Nanobody mutations against a UvrD-like helicase C-terminal domain-containing protein

The target is a UvrD-like helicase C-terminal domain-containing protein from Actinomycetes: MRSSGIVPWDLAVTPTALTDATVQAVQRLQQRWSSGTVGVIAPEARIAGLRAALNSVPVLTATQFKGLEWDATVLVDPDGIAGEPRGWNGLYVALTRCTQELGQIRVV

The starting binder is a nanobody, numbered sequentially along its chain: QVQLVESGGGLVQAGGSLRLSCAASGSVSNIMATGWYRQAPGKERELVAAIRGRDGRTYYADSVKGRFTISRDNAKNTVYLQMNSLKPEDTAVYYCAAIDRTSLEIYWGQGTQVTVSS

Backbone model:
């Protein structure tokens, strides 16, 4: 349960739009949580590409997240996260530890 | 909303087998993944096995690899955990959990007791 009352949001994008959609989502969240923390969780295969486009926030795998508590979290390709070794457990932690705003960007 | 009901638990001697079932009802079309967790007295809940809804890709904890098999029957909206070569260390309450793809809610069953006697 998040203290902000904001319902988790869901955005479905094509594979080619994924990085740009993530950049835009992070920018909006940084504006909303300008004195807080914003971060991205993604499958390992997407980390390098996302880090190349996002240098202002942490971009971690679900296992690297290790129970950090960010004000806002963007889950990129959660279905991909769930398919990784230990990804299911890390996804569970991410879904339960975000304190203010949670959203996802799914690849369709 | 999704409801999960576990069944198939019981008492079994070491070396035996059990099959757990996790039947899902309600808004089941959006389940992204289903997992089995277990919790022994005095211990934290731990992930045992999981299956991804999209393609059936599986995960197993190291402690159960080669002994446990997760599977699903999409026509019945049911996920199974076949537990072979059971050990006393497998004694726990087993919970199934599912993540809704769009709402990101985690649904838990009530749990089913598995007791492995030596």

All structures and binding effects here come from computation, not measurement.

Against the target, the T34->L/T102->N design is predicted to perform worse than the starting binder, which serves as the reference. In the reference, binder T34 only grazes target W88, and binder T102 lies loosely beside target D10, Q104 and R106. The mutant has no reliable modelled complex, and these faint contacts do not explain the loss.

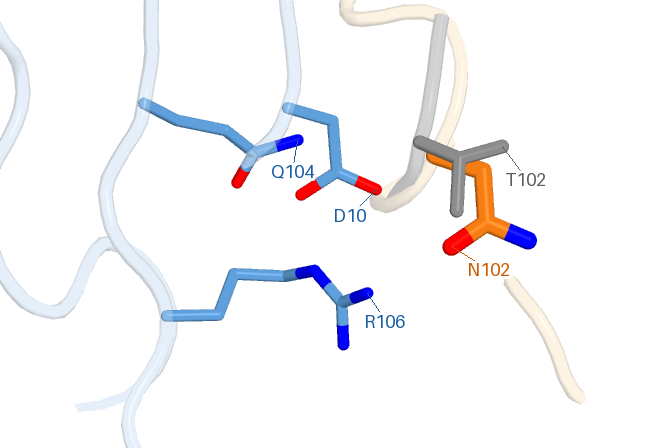
Binder T102->N beside target D10, Q104 and R106, with the old side chain gray, the new one orange and target residues blue. Only one of the repeated predictions is pictured each time, with dashes for its possible hydrogen bonds; the text counts only contacts that most of the models share.

Per the model, R54->K/L104->I probably lowers affinity sharply. Binder R54 in CDR2 forms a salt bridge with target D79, and binder L104 in CDR3 rests against target L95, L102 and Q104. Lysine keeps the charge and isoleucine the hydrophobicity, yet the mutant cannot be placed with confidence, which suggests that shape matters at one or both sites.

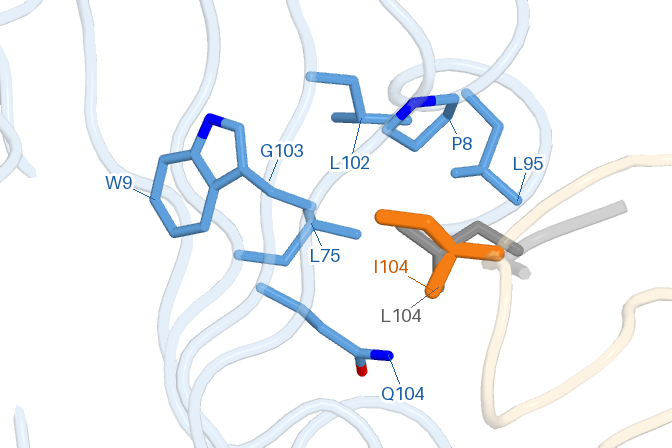
Binder L104->I among target P8, L75, L95, L102 and Q104.

Following M32->V/R52->Y, the nanobody is expected to bind far less tightly. Binder M32 in CDR1 lies against target P78 and D79, while binder R52 in CDR2 hydrogen-bonds to the target D79 backbone and covers A82 and G83. Valine shortens the first side chain and tyrosine turns the second into a neutral ring. With no dependable pose, either could be responsible.

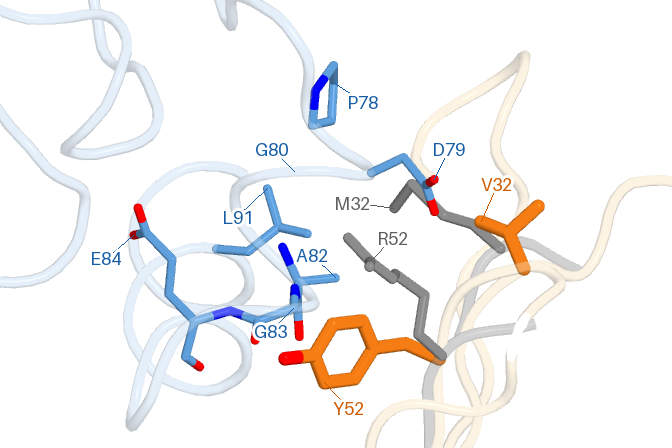
Binder M32->V/R52->Y laid onto the reference pose, near target P78, D79, A82 and G83.

Where M32->L/L104->F is made, predicted affinity falls steeply, and the binding mode becomes uncertain. Both positions stay hydrophobic, but a branched leucine may fit target P78 and D79 less well than methionine, or a phenyl ring may be too bulky beside target L95 and L102.

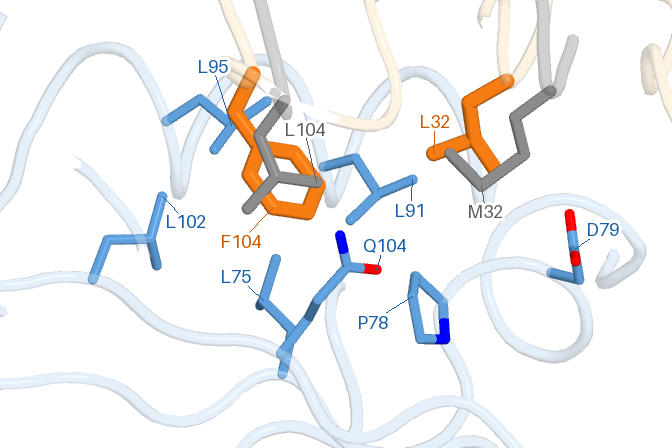
Binder M32->L/L104->F with target P78, D79, L95 and L102.

R57->K/L104->F on the binder sends predicted binding far below the reference. Binder R57 in CDR2 originally touches target G83, and the mutant's contacts cannot be read reliably. This design shares L104->F with the previous one, which casts suspicion on the ring, although neither isolates it.

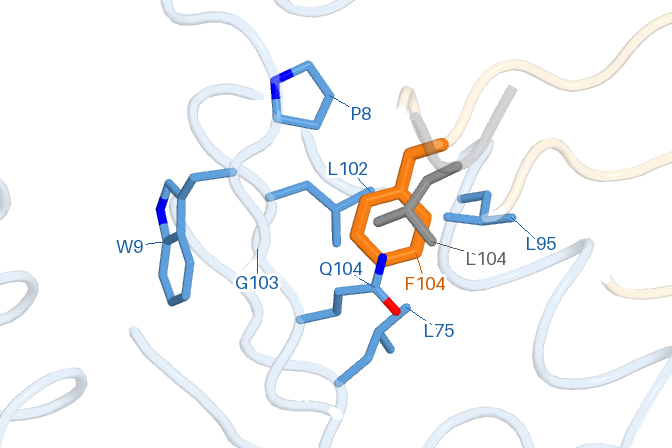
Binder L104->F among target P8, L75, L95, L102 and Q104.

The computed result for A98->N/T102->I, both in CDR3, is tighter binding, and this design becomes the reference. Binder A98 hardly reaches target W88, and N98 makes no lasting target contact. Binder I102 gains a backbone hydrogen bond to target Q104, which threonine only brushed. A backbone bond points to a change in how the loop sits, and either mutation could cause it.

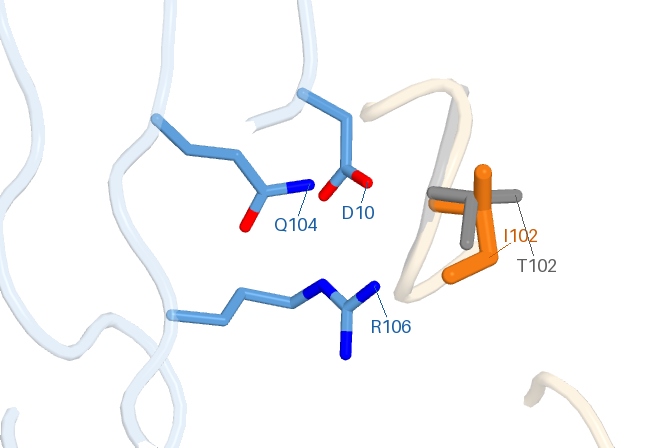
Binder T102->I beside target D10, Q104 and R106.

Against the target, the A33->S design is predicted to perform worse than the reference. Both alanine and serine at this CDR1 position contact target W88, but a salt bridge that binder R52 makes with target D79 in the reference is lost. A hydroxyl is plausibly less welcome than a plain methyl against the largely nonpolar indole.

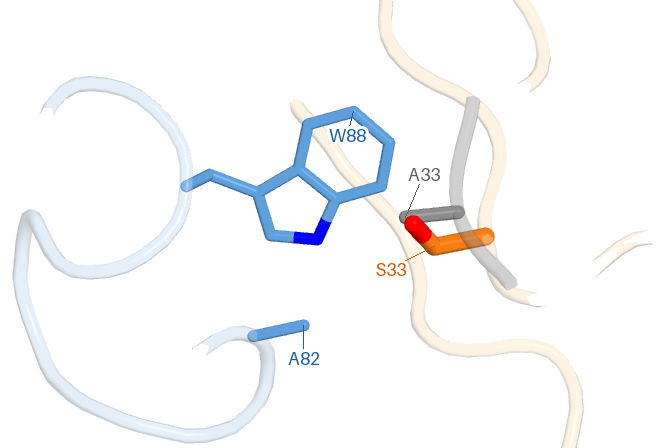
Binder A33->S next to target A82 and W88.

Per the model, M32->I/Y59->W probably boosts affinity, and both mutations are carried forward. Binder M32 touches target P78, D79 and A82, whereas I32 meets P78 and L91, a more hydrophobic setting. In CDR2, binder Y59 lies on target P85 and R86 and hydrogen-bonds to R86, whereas W59 lies on P85 and bonds to its backbone. The pair gains even though binder R52 and R54 lose their salt bridges to target D79. The credit cannot be divided between the mutations.

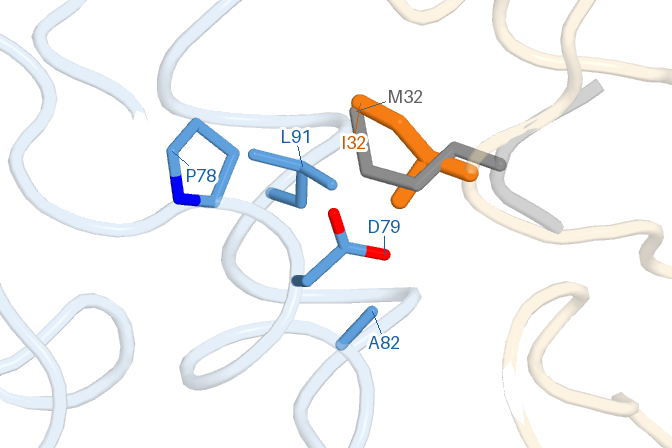
Binder M32->I with target P78, D79, A82 and L91.

Following I32->F/R101->N, binding is expected to be much weaker, and no trustworthy pose emerges. In the reference, binder R101 in CDR3 forms a salt bridge with target D79, bonds through its backbone to Q104 and leans on R106. Asparagine lacks the charge and reach for that bridge, and phenylalanine may crowd the spot that binder I32 fills by target P78 and L91.

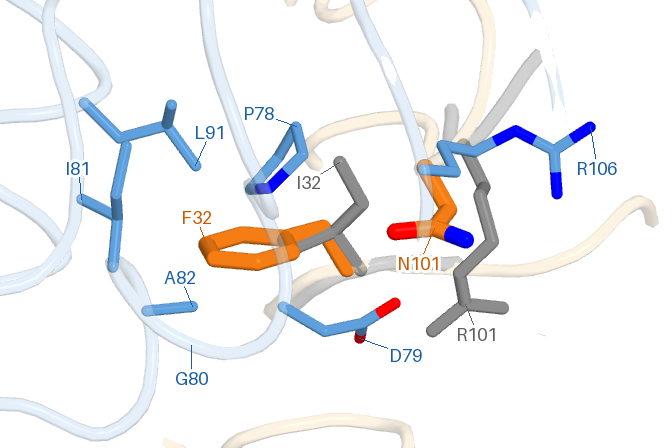
Binder I32->F/R101->N laid onto the reference pose, near target P78, D79, L91 and R106.

Where I32->F/R52->H is made, modelled affinity drops a long way. Binder F32 keeps target P78 and L91 and adds D79. Binder H52 hydrogen-bonds to target D79 but gives up arginine's contact with A82 and G83. Elsewhere, binder Y37 gains target Y92, while binder I99 and R101 lose their packing against target L91 and R106, respectively. The new rings appear to be accommodated at the expense of CDR3.

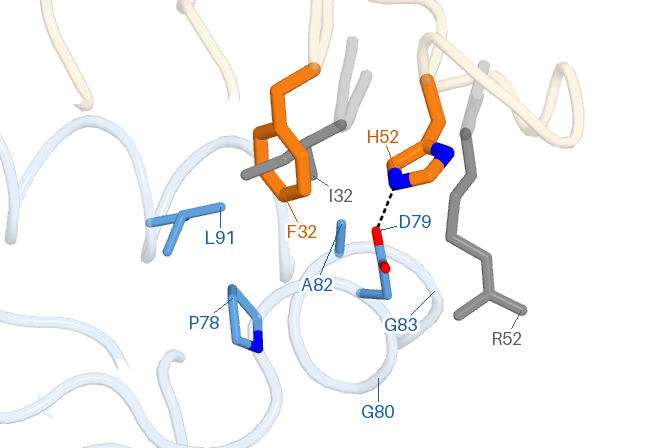
Binder I32->F/R52->H with target P78, D79, A82, G83 and L91.

R52->D on the binder leaves predicted binding far below the reference, with no well-defined complex. Arginine's hydrogen bond to the target D79 backbone and its contact with A82 and G83 would be hard for a short carboxylate to replace. Aspartate also brings a negative charge near target D79, so repulsion is a likely contributor.

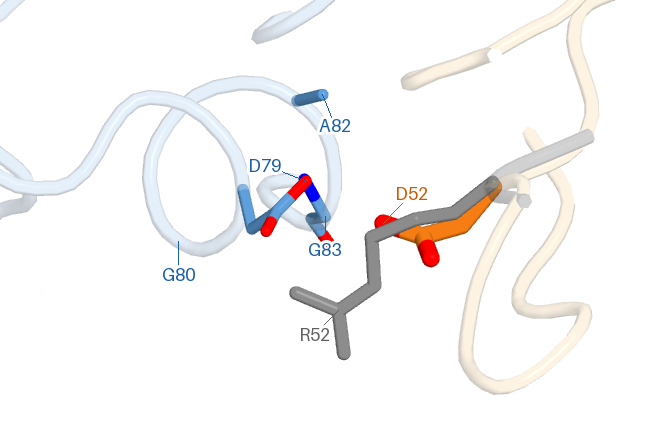
Binder R52->D facing target D79, G80, A82 and G83.

For R52->P, the computation gives much tighter binding, making this the new reference. Proline loses the hydrogen bond to target D79 but still sits against A82 and G83. Binder R54 regains its salt bridge to target D79, and binder R57 swaps its earlier hydrogen bond to target G83 for a backbone-to-backbone one and reaches P85. Binder I32 lets go of target L91, and binder L47 of target N89. A compact, rigid proline probably shapes CDR2 so that its neighbours engage better.

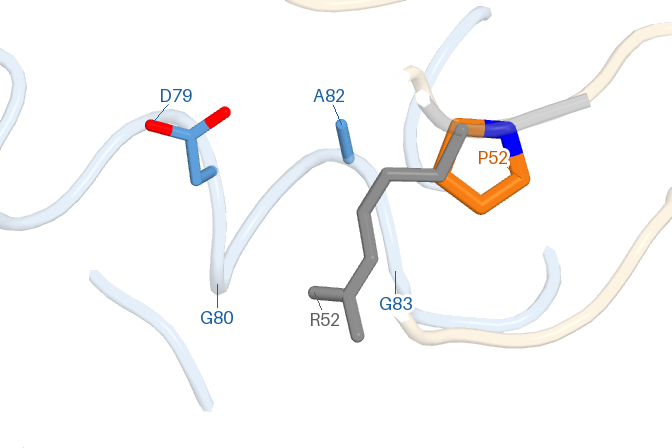
Binder R52->P facing target D79, G80, A82 and G83.

Against the target, the R54->K design is predicted to perform about on par with the reference, which keeps R54. Lysine reproduces both the packing and the salt bridge with target D79, so either long cationic side chain seems to serve. This hints that L104->I was the costly half of R54->K/L104->I, though the background differs.

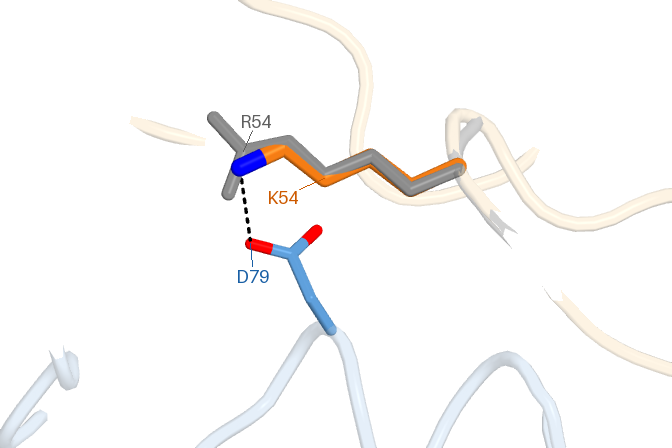
Binder R54->K opposite target D79.

Per the model, G35->F probably lowers affinity greatly. Binder G35 in CDR1 scarcely meets target W88, and phenylalanine contacts it directly. However, binder A33 and Y37 both lose W88, including the hydrogen bond from Y37. New contacts from binder Y37 to target Y92 and binder W59 to target W88 do not compensate. Glycine apparently leaves room that the target's indole needs.

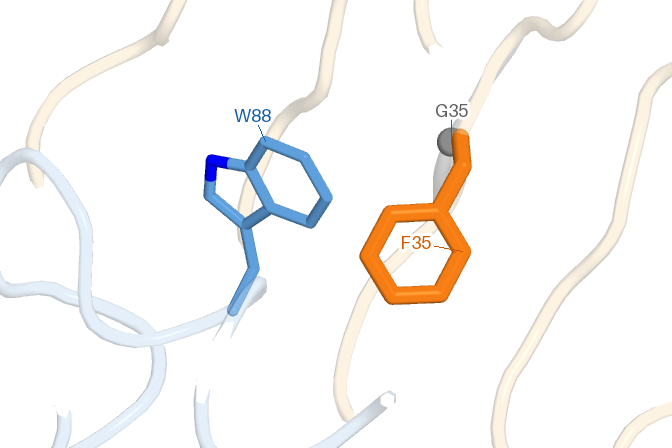
Binder G35->F next to target W88.

Following W59->E/R101->N, the nanobody is expected to bind far less tightly. Binder W59 rests on target R86 in the current reference, while E59 touches P85 and R86 and hydrogen-bonds to the R86 and G87 backbone. Binder N101 keeps the backbone bond to target Q104 and hydrogen-bonds to R106, but lacks arginine's salt bridge to D79. The added hydrogen bonds seem not to repay the loss of the aromatic surface, the bridge or both.

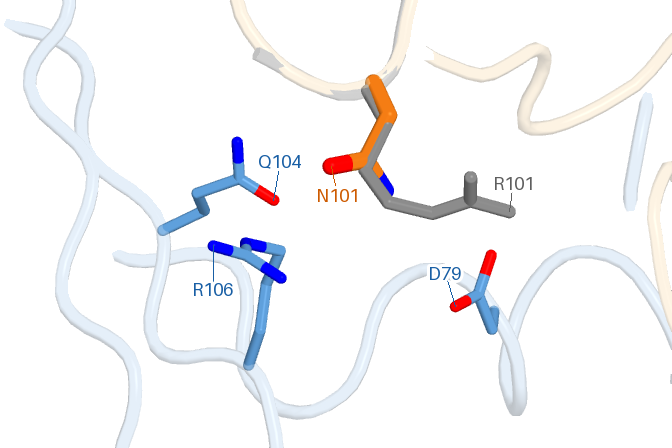
Binder R101->N with target D79, Q104 and R106.

Where I102->K/I106->L is made, predicted affinity is roughly preserved, and the reference stands. Binder I102 by now only skims the target around D10 and Q104, as does K102, consistent with a tolerant edge position. Further along CDR3, binder I106 contacts target Y92 and L95, whereas L106 contacts W88 and Y92, apparently an even hydrophobic trade.

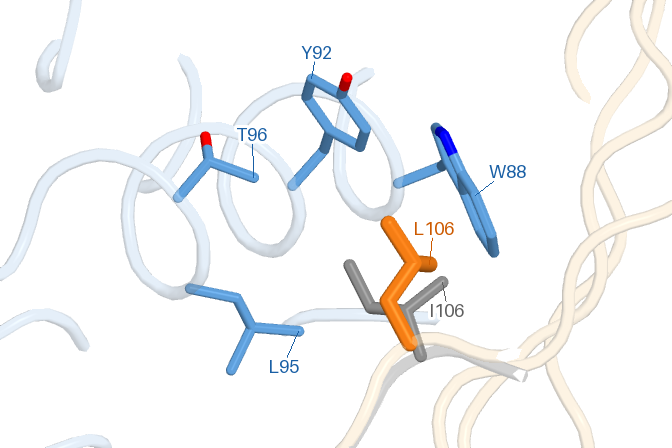
Binder I106->L with target W88, Y92, L95 and T96.

The best design carries M32->I/R52->P/Y59->W/A98->N/T102->I and is predicted to bind far better than the start, with a confidently modelled interface: QVQLVESGGGLVQAGGSLRLSCAASGSVSNIIATGWYRQAPGKERELVAAIPGRDGRTWYADSVKGRFTISRDNAKNTVYLQMNSLKPEDTAVYYCANIDRISLEIYWGQGTQVTVSS

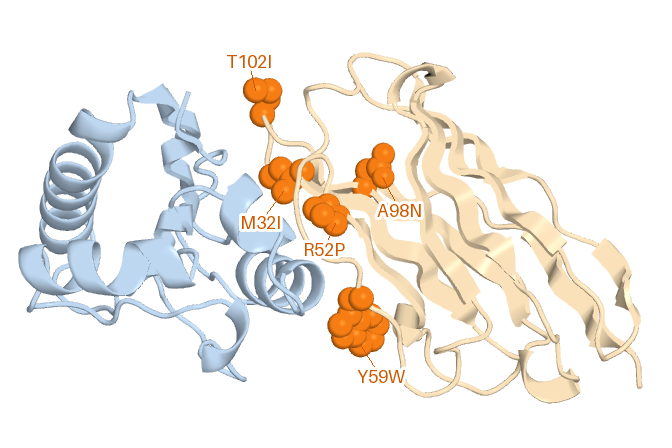
The whole final complex, with the target pale blue, the binder pale orange and side chains that differ from the start as orange spheres.

The predictions favor a binder that surrounds target W88 while leaving it space. Binder A33, G35, A50 and A97 stay small, L47 and I99 supply hydrophobic walls, and Y37 adds a hydrogen bond. Along the same target helix, L91, Y92 and L95 are covered by binder I99, L104, I106 and W108. Leucine appears acceptable at binder position 106 and is the safest choice at 104, where isoleucine and phenylalanine appear only in much weaker double mutants.

Around target D79, the predictions favor positive charge: arginine or lysine at binder position 54 and, on the evidence of paired mutations, arginine at 101. Proline at binder position 52, against target A82 and G83, gives the clearest single gain. Binder I32 by target P78 and binder W59 by target R86 are favored as a pair, as are binder N98 and I102. On the binder, the predictions argue against serine at 33, a bulky ring at 35 and aspartate at 52, and less directly against aromatic rings at 32 or 52 and glutamate at 59.